# Reshaping a nanobody against a DUF2288 family protein

The target is a DUF2288 family protein from Gammaproteobacteria: MTDDLSQLIAEEKAKILAQTALIDWPALEKFYAQGKIILVDQSVNLVDVAYHLTLNNDDVIEQLISAELLTREFNPQAKRWHETQQQVWCVVIKPWVLVQATKD

The starting nanobody, numbered sequentially like the target, is: EVQLQESGGGLVQAGGSLRLSCAASGRSIRAYLMGWFRQAPGKEREFVAEISPKGSSTYYADSVKGRFTISRDNAKNTVYLQMNSLKPEDTAVYYCAARSMTRPEYKYWGQGTQVTVSS

Computed backbone of the complex, before any changes:
């Protein structure tokens, strides 16, 4: 029974991963201006965060925000990404757009 | 669980100023958008102001723009509403409230503090 649930979770995460793409930041700037972008810190798994959003798991999301691992407010970073034409990892979990900086 | 407690209400003459405070306990407010609402006798509760978790964005009802300023001090777990150029129409019970950045509805509410503006 628990193996079936674990497999279903892994399958949902695989679907999210398949929808994750590298996008040039300027293509996303309009969504940032609309307040729809969530920046995910590089220390957490982007797909895991997206999965919790699909579940509306408010407690987990609030914990990540309190730990400063998620934010919608990153004007200095967004300005730098505009200037450098940064590519970011991106996945859409409506109405949100999750982004994460690429690793060096 | 966030528990919210407003203070700083009172009686003030028109044209005066008042500063409301909202002390939070139970959990840090740094994860939440914080808002002020007010309810006058016989009227529905209305939005007054909102501030984002880091304070980079603020929003105001048209009726208070330019006169009221929302602010927060996350280290003190406190939200403020500075109310200047008060009018009799500002008379209401003022409520502090909190919501998650991913949800439009306010989940946590204070008990309110009365503000009365005399002419």
């Amino acid at each position: 029974m628990t193996d079936d649930l674990s497999q279903l979770i892994a399958e949902e995460k695989a679907k999210i991963l398949a929808q994750t793409a590298l996008i040039d930041w300027p293509a996303l700037e309009k969504f940032y201006a609309q307040g729809k972008i969530i920046l995910v810190d590089q220390s957490v798994n982007l797909v895991d965060v997206a999965y919790h959003l699909t579940l509306n798991n408010d407690d987990v999301i609030e914990q990540l925000i309190s730990a400063e691992l998620l934010t919608r407010e990153f004007n200095p970073q967004a300005k730098r990404w505009h200037e450098t034409q940064q590519q970011v990892w991106c996945v859409v979990i409506k109405p949100w757009v999750l982004v994460q900086a690429t690793k060096d | 669980e966030v528990q919210l407690q407003e203070s700083g209400g009172g009686l003030v003459q028109a044209g005066g100023s008042l500063r409301l405070s909202c002390a939070a306990s139970g959990r840090s407010i740094r994860a939440y958008l914080m808002g002020w609402f007010r309810q006058a006798p016989g009227k529905e509760r209305e939005f007054v102001a909102e501030i984002s978790p880091k304070g980079s964005s603020t929003y105001y009802a048209d009726s208070v723009k330019g006169r009221f300023t929302i602010s927060r001090d996350n280290a003190k777990n406190t939200v403020y509403l500075q109310m200047n150029s008060l009018k009799p129409e500002d008379t209401a019970v003022y409520y502090c409230a909190a919501r998650s950045m991913t949800r439009p509805e306010y989940k946590y509410w204070g008990q309110g503090t009365q503000v009365t503006v005399s002419s």

All structures and outcomes here are computed rather than measured, so real binding may differ.

## CDR1 and CDR2

What happens to the starting design with Y32L+P53G+G55R, spread over CDR1 and CDR2?

Prediction: Computed binding goes down sharply, and no reliable complex emerges. Binder Y32 originally hydrogen-bonds to target E62 and rests against it, while P53 and G55 only graze target E73. Leucine loses the ring and hydroxyl, and moving a glycine may reshape CDR2, but the three effects cannot be separated.

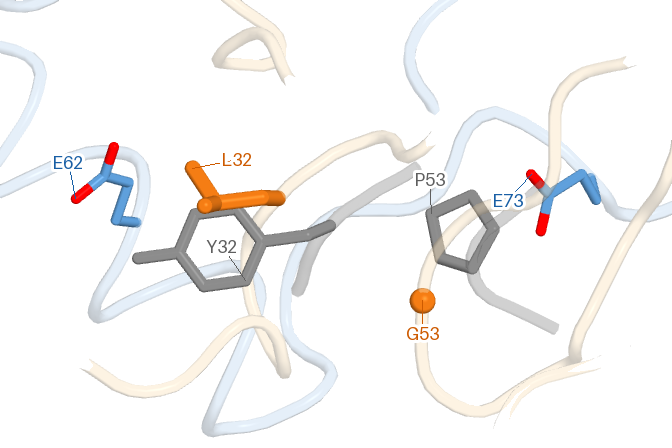
Y32L and P53G near target E62 and E73, with old side chains in gray, new ones in orange and target residues in blue. Dashes in these pictures mark polar contacts in a single prediction; a bond that most other predictions lack is treated as absent in the text.

How does S56T+S57Y fare in CDR2?

Prediction: It outperforms the starting design in silico and becomes the baseline. Binder T56 keeps serine's backbone and side-chain hydrogen bonds to target E73, and Y57 lies against that glutamate, which S57 hardly reached. The ring plausibly adds contact surface while threonine preserves the polar network, though either swap could contribute.

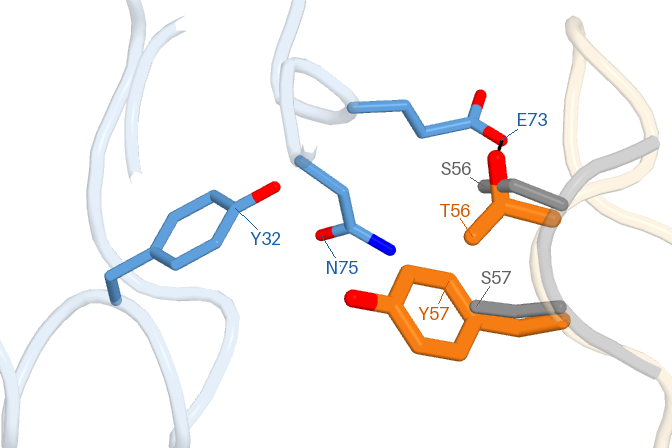
S56T and S57Y beside target Y32, E73 and N75.

What about L33F in CDR1, joined by S52V+P53Q in CDR2?

Prediction: The trio is expected to be very harmful, with no dependable binding pose. In the baseline, binder L33 brushes target R72, P53 brushes target E73, and S52 hydrogen-bonds to E73. Valine has no hydroxyl to offer the carboxylate, making it a suspect, although the other swaps may also disturb the loops.

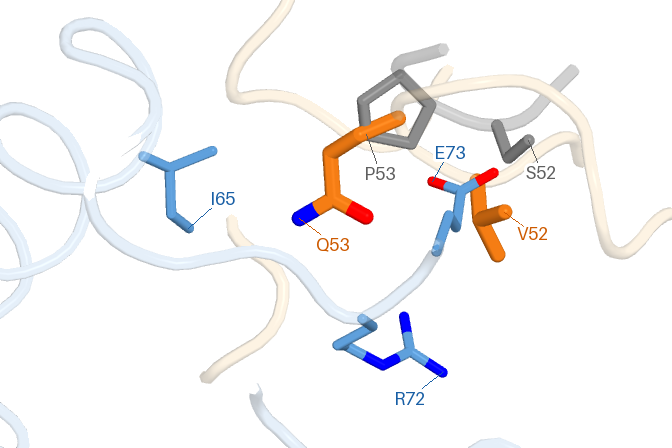
P53Q and S52V with target I65, R72 and E73.

## CDR3 and the loops beside it

Does S100T, in CDR3, make a difference?

Prediction: The swap is harmless but brings no clear gain, so the baseline stays. Binder S100 makes only glancing contact with target E62, whereas T100 packs against it. There seems to be room for an extra methyl group, but little reward for it.

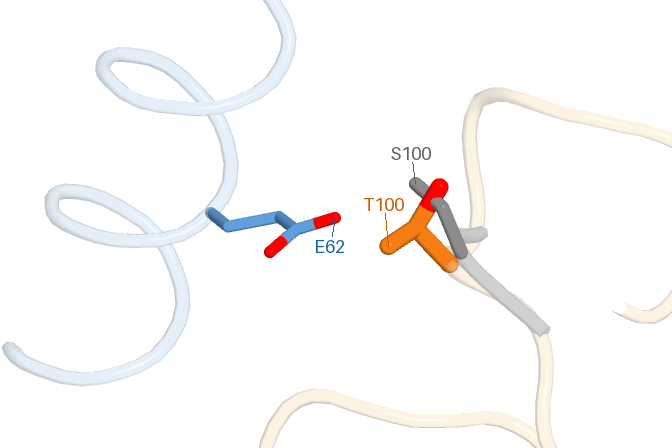
S100T next to target E62.

What follows from S52D alone in CDR2?

Prediction: Computed binding drops steeply, and the nanobody cannot be placed with confidence. The binder's S52 hydroxyl hydrogen-bonds to target E73. Aspartate, normally charged, cannot donate that bond and would bring one carboxylate up against another. Both the lost bond and repulsion are likely causes.

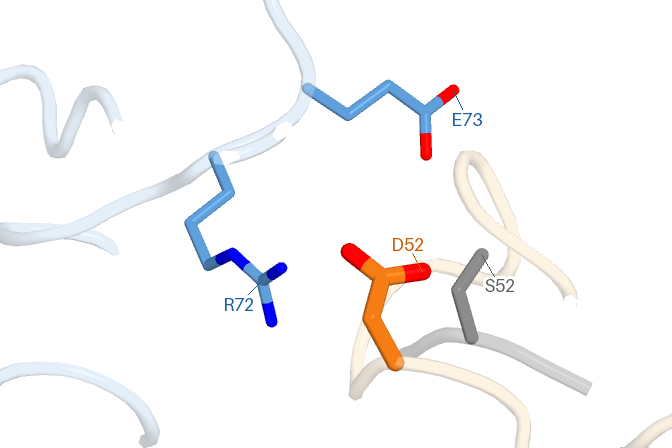
S52D alongside target R72 and E73.

How does CDR3 respond to T102Y+R103E?

Prediction: The pair underperforms badly in silico and yields no trustworthy complex. In the baseline, binder T102 leans on target W96, while R103 lies against target N56 and forms a salt bridge with D58. Reversing that charge could turn attraction into repulsion, and tyrosine may be too bulky. This round cannot apportion the blame.

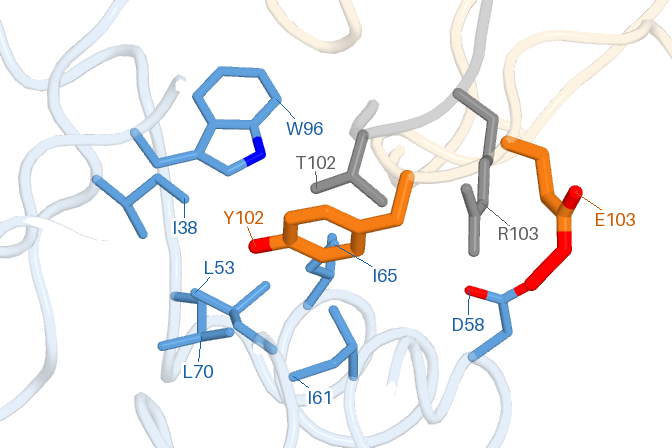
T102Y and R103E among target I38, L53, D58, I61 and W96.

## The loops facing target S66 and E73

Where does R30G+G55Y, one swap each in CDR1 and CDR2, leave the design?

Prediction: Far below the baseline in computed binding, without a convincing pose. Binder R30 rests on target S66, and glycine removes that side chain entirely. G55 sits at the fringe of target E73, where it may allow a turn that larger residues resist. That would also fit the earlier G55R variant, but neither swap at 55 appears alone.

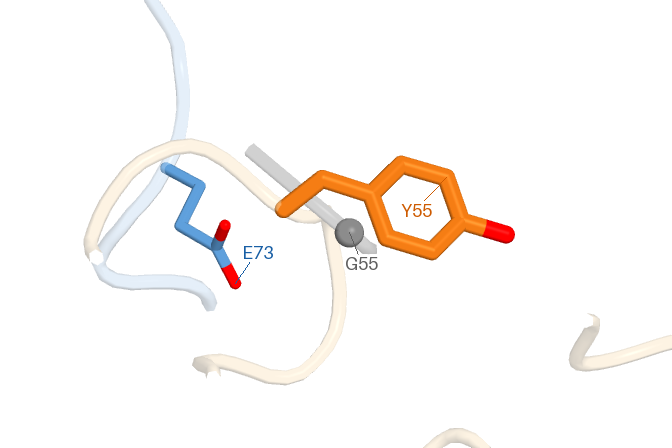
G55Y near target E73.

What does K54V do in CDR2?

Prediction: This single swap is strongly harmful, leaving the binding pose uncertain. Binder K54 lies along target E73, with hydrogen bonds involving the backbones of both residues. Valine still has a backbone, but it is short, branched and uncharged, so it may distort the loop or lose lysine's reach and attraction to the acid.

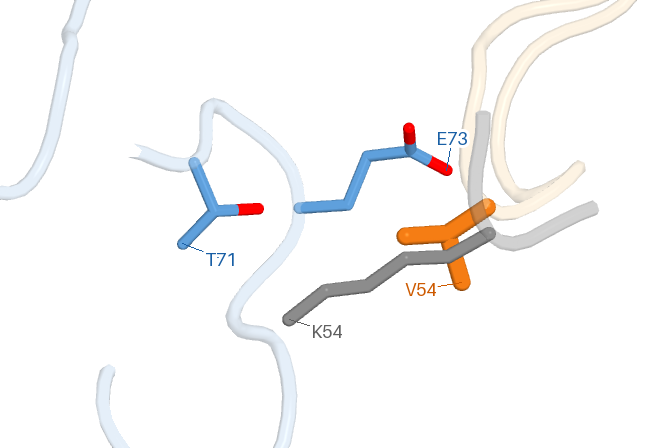
K54V with target T71 and E73.

And A31S in CDR1, together with S52V+P53D in CDR2?

Prediction: Computed binding falls a long way, and no well-defined complex remains. Binder A31 nestles against target I65 and S66, where a more polar serine may fit less comfortably. S52V again removes a hydrogen bond to target E73, while P53D puts an acid near it. Any of these could matter.

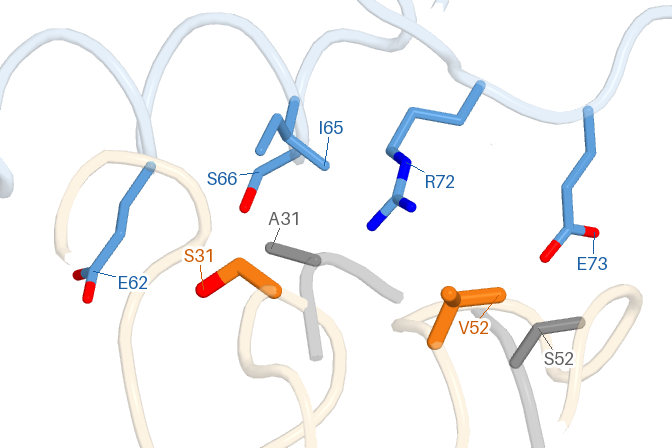
A31S and S52V with target E62, I65, S66, R72 and E73.

What is the effect of P53V by itself in CDR2?

Prediction: Computed binding goes up, and V53 joins T56 and Y57 in the baseline. Binder P53 scarcely meets target E73, but V53 makes a backbone hydrogen bond to it. Proline lacks an amide hydrogen, so replacing it probably frees a donor for the carboxylate. Glycine, glutamine and aspartate have that hydrogen too, but their companion swaps or their own effects on the loop may outweigh it.

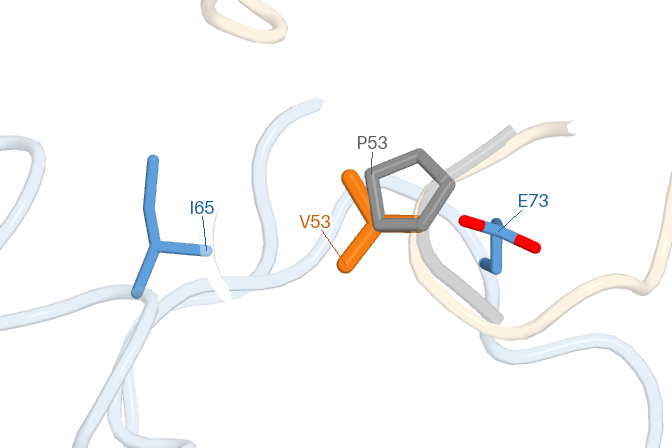
P53V beside target I65 and E73.

## The loops around target E62

How does Y32S+K54S+K107R, with one swap in each CDR, compare?

Prediction: It underperforms the baseline by a wide margin in silico, with no credible pose. Binder Y32 loses the ring that lies on target E62, and K54 loses the long side chain that runs along target E73. K107 has no lasting target contact. The two shortened residues are the likelier causes, especially given the K54V result.

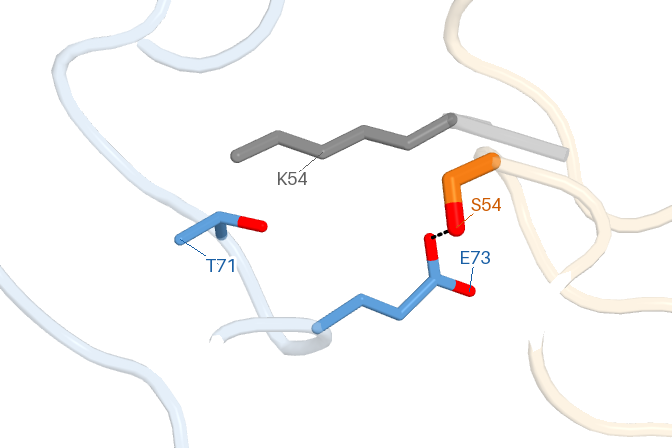
K54S near target T71 and E73.

What comes of S100D in CDR3?

Prediction: A large loss of computed binding, and no secure placement on the target. Binder S100 sits just within reach of target E62. Since neutral threonine is tolerated here, the trouble probably lies in aspartate's negative charge next to an acidic surface.

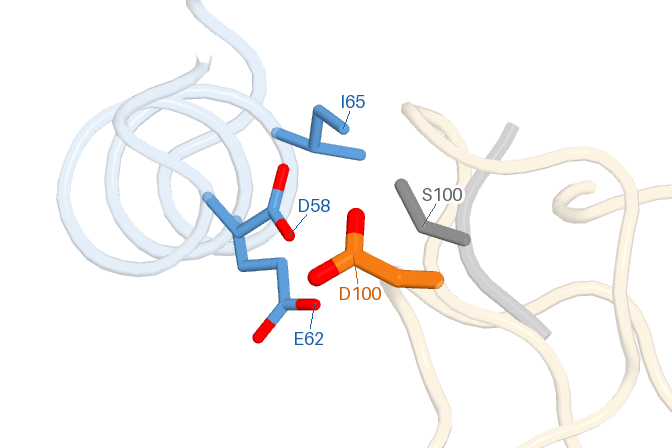
S100D, laid onto the earlier design's pose, with target D58, E62 and I65.

Does Y32F in CDR1 change the picture?

Prediction: Computed binding holds about level, and the baseline keeps Y32. Binder F32 still rests on target E62 but gives up tyrosine's hydrogen bond. The hydroxyl therefore looks dispensable. The ring may matter more, which would fit the leucine and serine variants, though both carry other swaps.

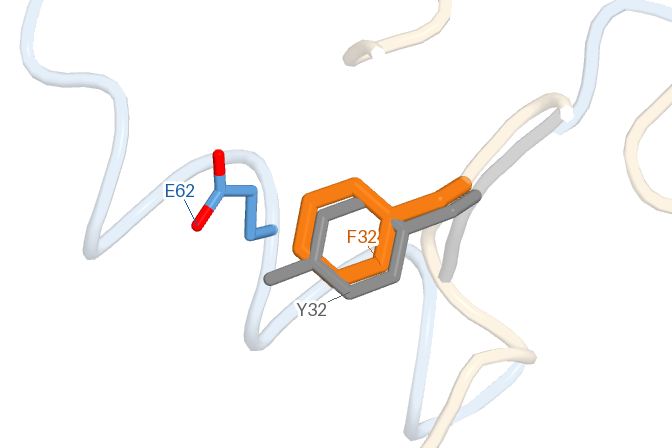
Y32F against target E62.

## CDR3 and the hydrophobic patch at target W96

What happens when S100G+M101V+T102G rewrites three consecutive CDR3 residues?

Prediction: The combination is expected to be severely harmful, and no reliable pose is found. Binder M101 spreads over target I38, I65, L70, T71 and R72, and its backbone hydrogen-bonds to R72. T102 touches target W96, and S100 skims E62. Shortening all three probably strips away nonpolar contact, while two glycines may loosen the loop.

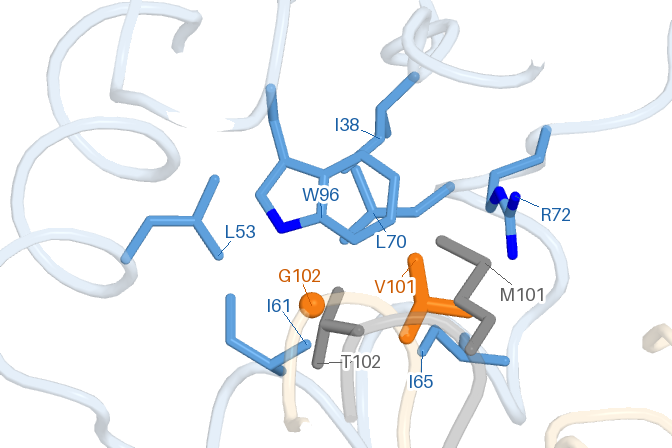
M101V and T102G among target I38, I61, I65, L70, R72 and W96.

How do R27K+R30K in CDR1 and T102M in CDR3 fare together?

Prediction: They outperform the baseline in silico, and all three are carried forward. Binder K27 preserves the salt bridge to target E62. Where R30 in the baseline only skirts target I65, S66 and E68, K30 hydrogen-bonds to the S66 backbone and forms a salt bridge with E68.

Binder M102 extends threonine's contact with target W96 to I38, L53 and I61, a nonpolar patch suited to a long, flexible side chain. Nearby, binder R103 gains a hydrogen bond to target N56, while M101 loses its packing on target L70 and T71. Both charge pairing and hydrophobic burial could contribute, and no swap can claim the gain alone.

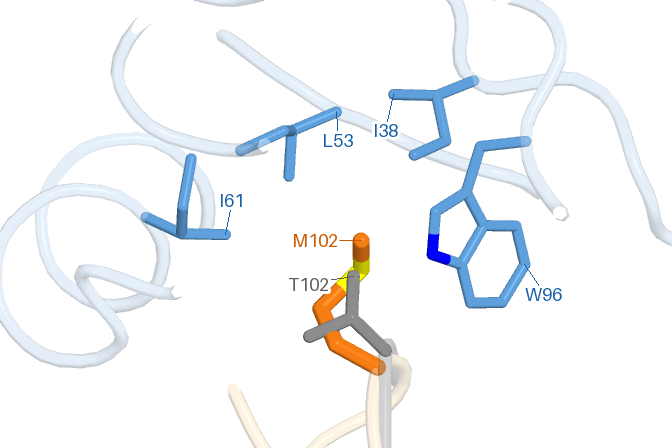
T102M with target I38, L53, I61 and W96.

What about A31G+T56S+M102V, which touches all three CDRs?

Prediction: Computed binding goes down heavily. Binder A31 packs against target E62 and I65, whereas G31 only grazes I65 and S66. S56 retains threonine's bonds to target E73. V102 keeps target I61 and W96 but no longer reaches I38 or L53. Binder M101 recovers target L70 and T71, and R103 packs against target N56, yet these gains apparently cannot offset thinner packing at 31 and 102.

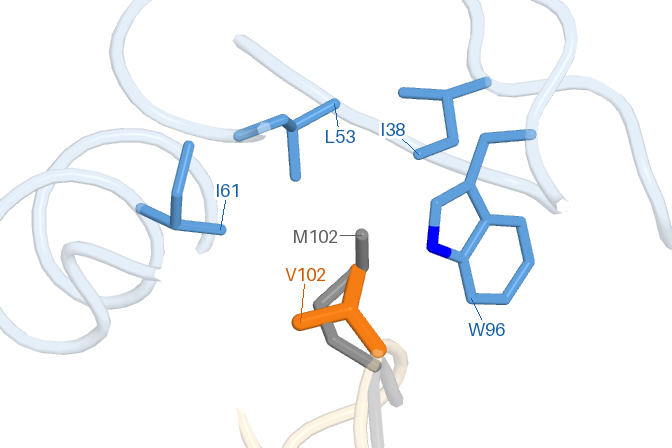
M102V with target I38, L53, I61 and W96.

What results from V53L in CDR2 paired with M102L in CDR3?

Prediction: The pair markedly underperforms in silico, so the baseline stands. Binder L53 keeps the backbone hydrogen bond to target E73, and L102 touches target L53, I61 and W96 but misses I38. Binder K54 gains a hydrogen bond to target T71, while M101 loses its backbone bond to target R72 and R103 loses its bond to target N56. Branched leucine may seat CDR3 differently, but the contacts only partly explain so large a drop, and V53L may share responsibility.

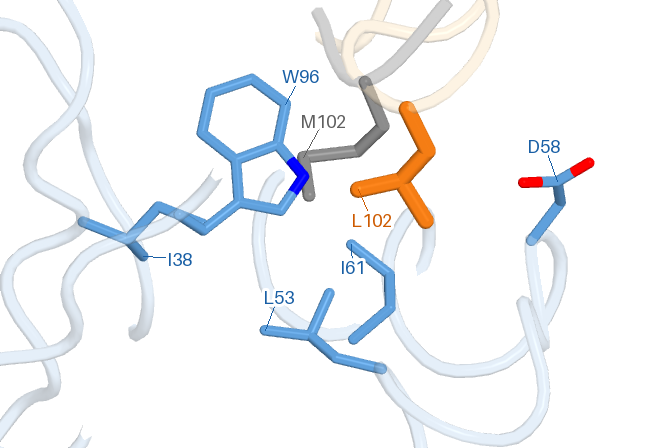
M102L among target I38, L53, D58, I61 and W96.

## What this target asks of a binder

The best design overall carries R27K+R30K+P53V+S56T+S57Y+T102M. Its predicted binding is far better than that of the starting nanobody, with moderate confidence in the modelled interface.

Its sequence is: EVQLQESGGGLVQAGGSLRLSCAASGKSIKAYLMGWFRQAPGKEREFVAEISVKGTYTYYADSVKGRFTISRDNAKNTVYLQMNSLKPEDTAVYYCAARSMMRPEYKYWGQGTQVTVSS

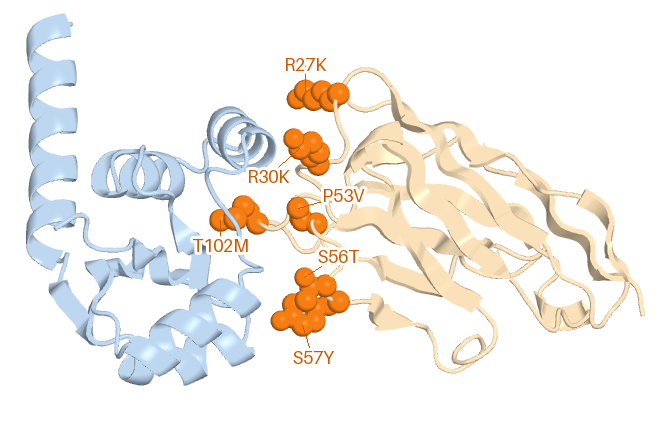
The final complex, with the target in pale blue, the binder in pale orange and side chains that differ from the start as orange spheres.

The predictions favor a CDR2 that surrounds target E73 with hydrogen bonds: small hydroxyl side chains at binder 52 and 56, valine with its free backbone amide at 53, and lysine at 54. Tyrosine at 57 adds packing. In CDR3, they favor long, flexible, nonpolar side chains, with binder M101 against target I65 and R72, and M102 across target I38, L53, I61 and W96.

Around these contacts, the favored design meets target acids with positive charges: binder K27 with E62, K30 with E68, and R103 with D58. It keeps alanine at binder 31 and an aromatic ring at 32, while 100 accepts serine or threonine.

The clearest predicted liabilities are aspartate at binder 52 or 100 and valine at 54, each harmful alone. On the weaker evidence of combined swaps, the predictions also argue against replacing G55, reversing the charge at 103, or trading either CDR3 methionine for a shorter or branched side chain.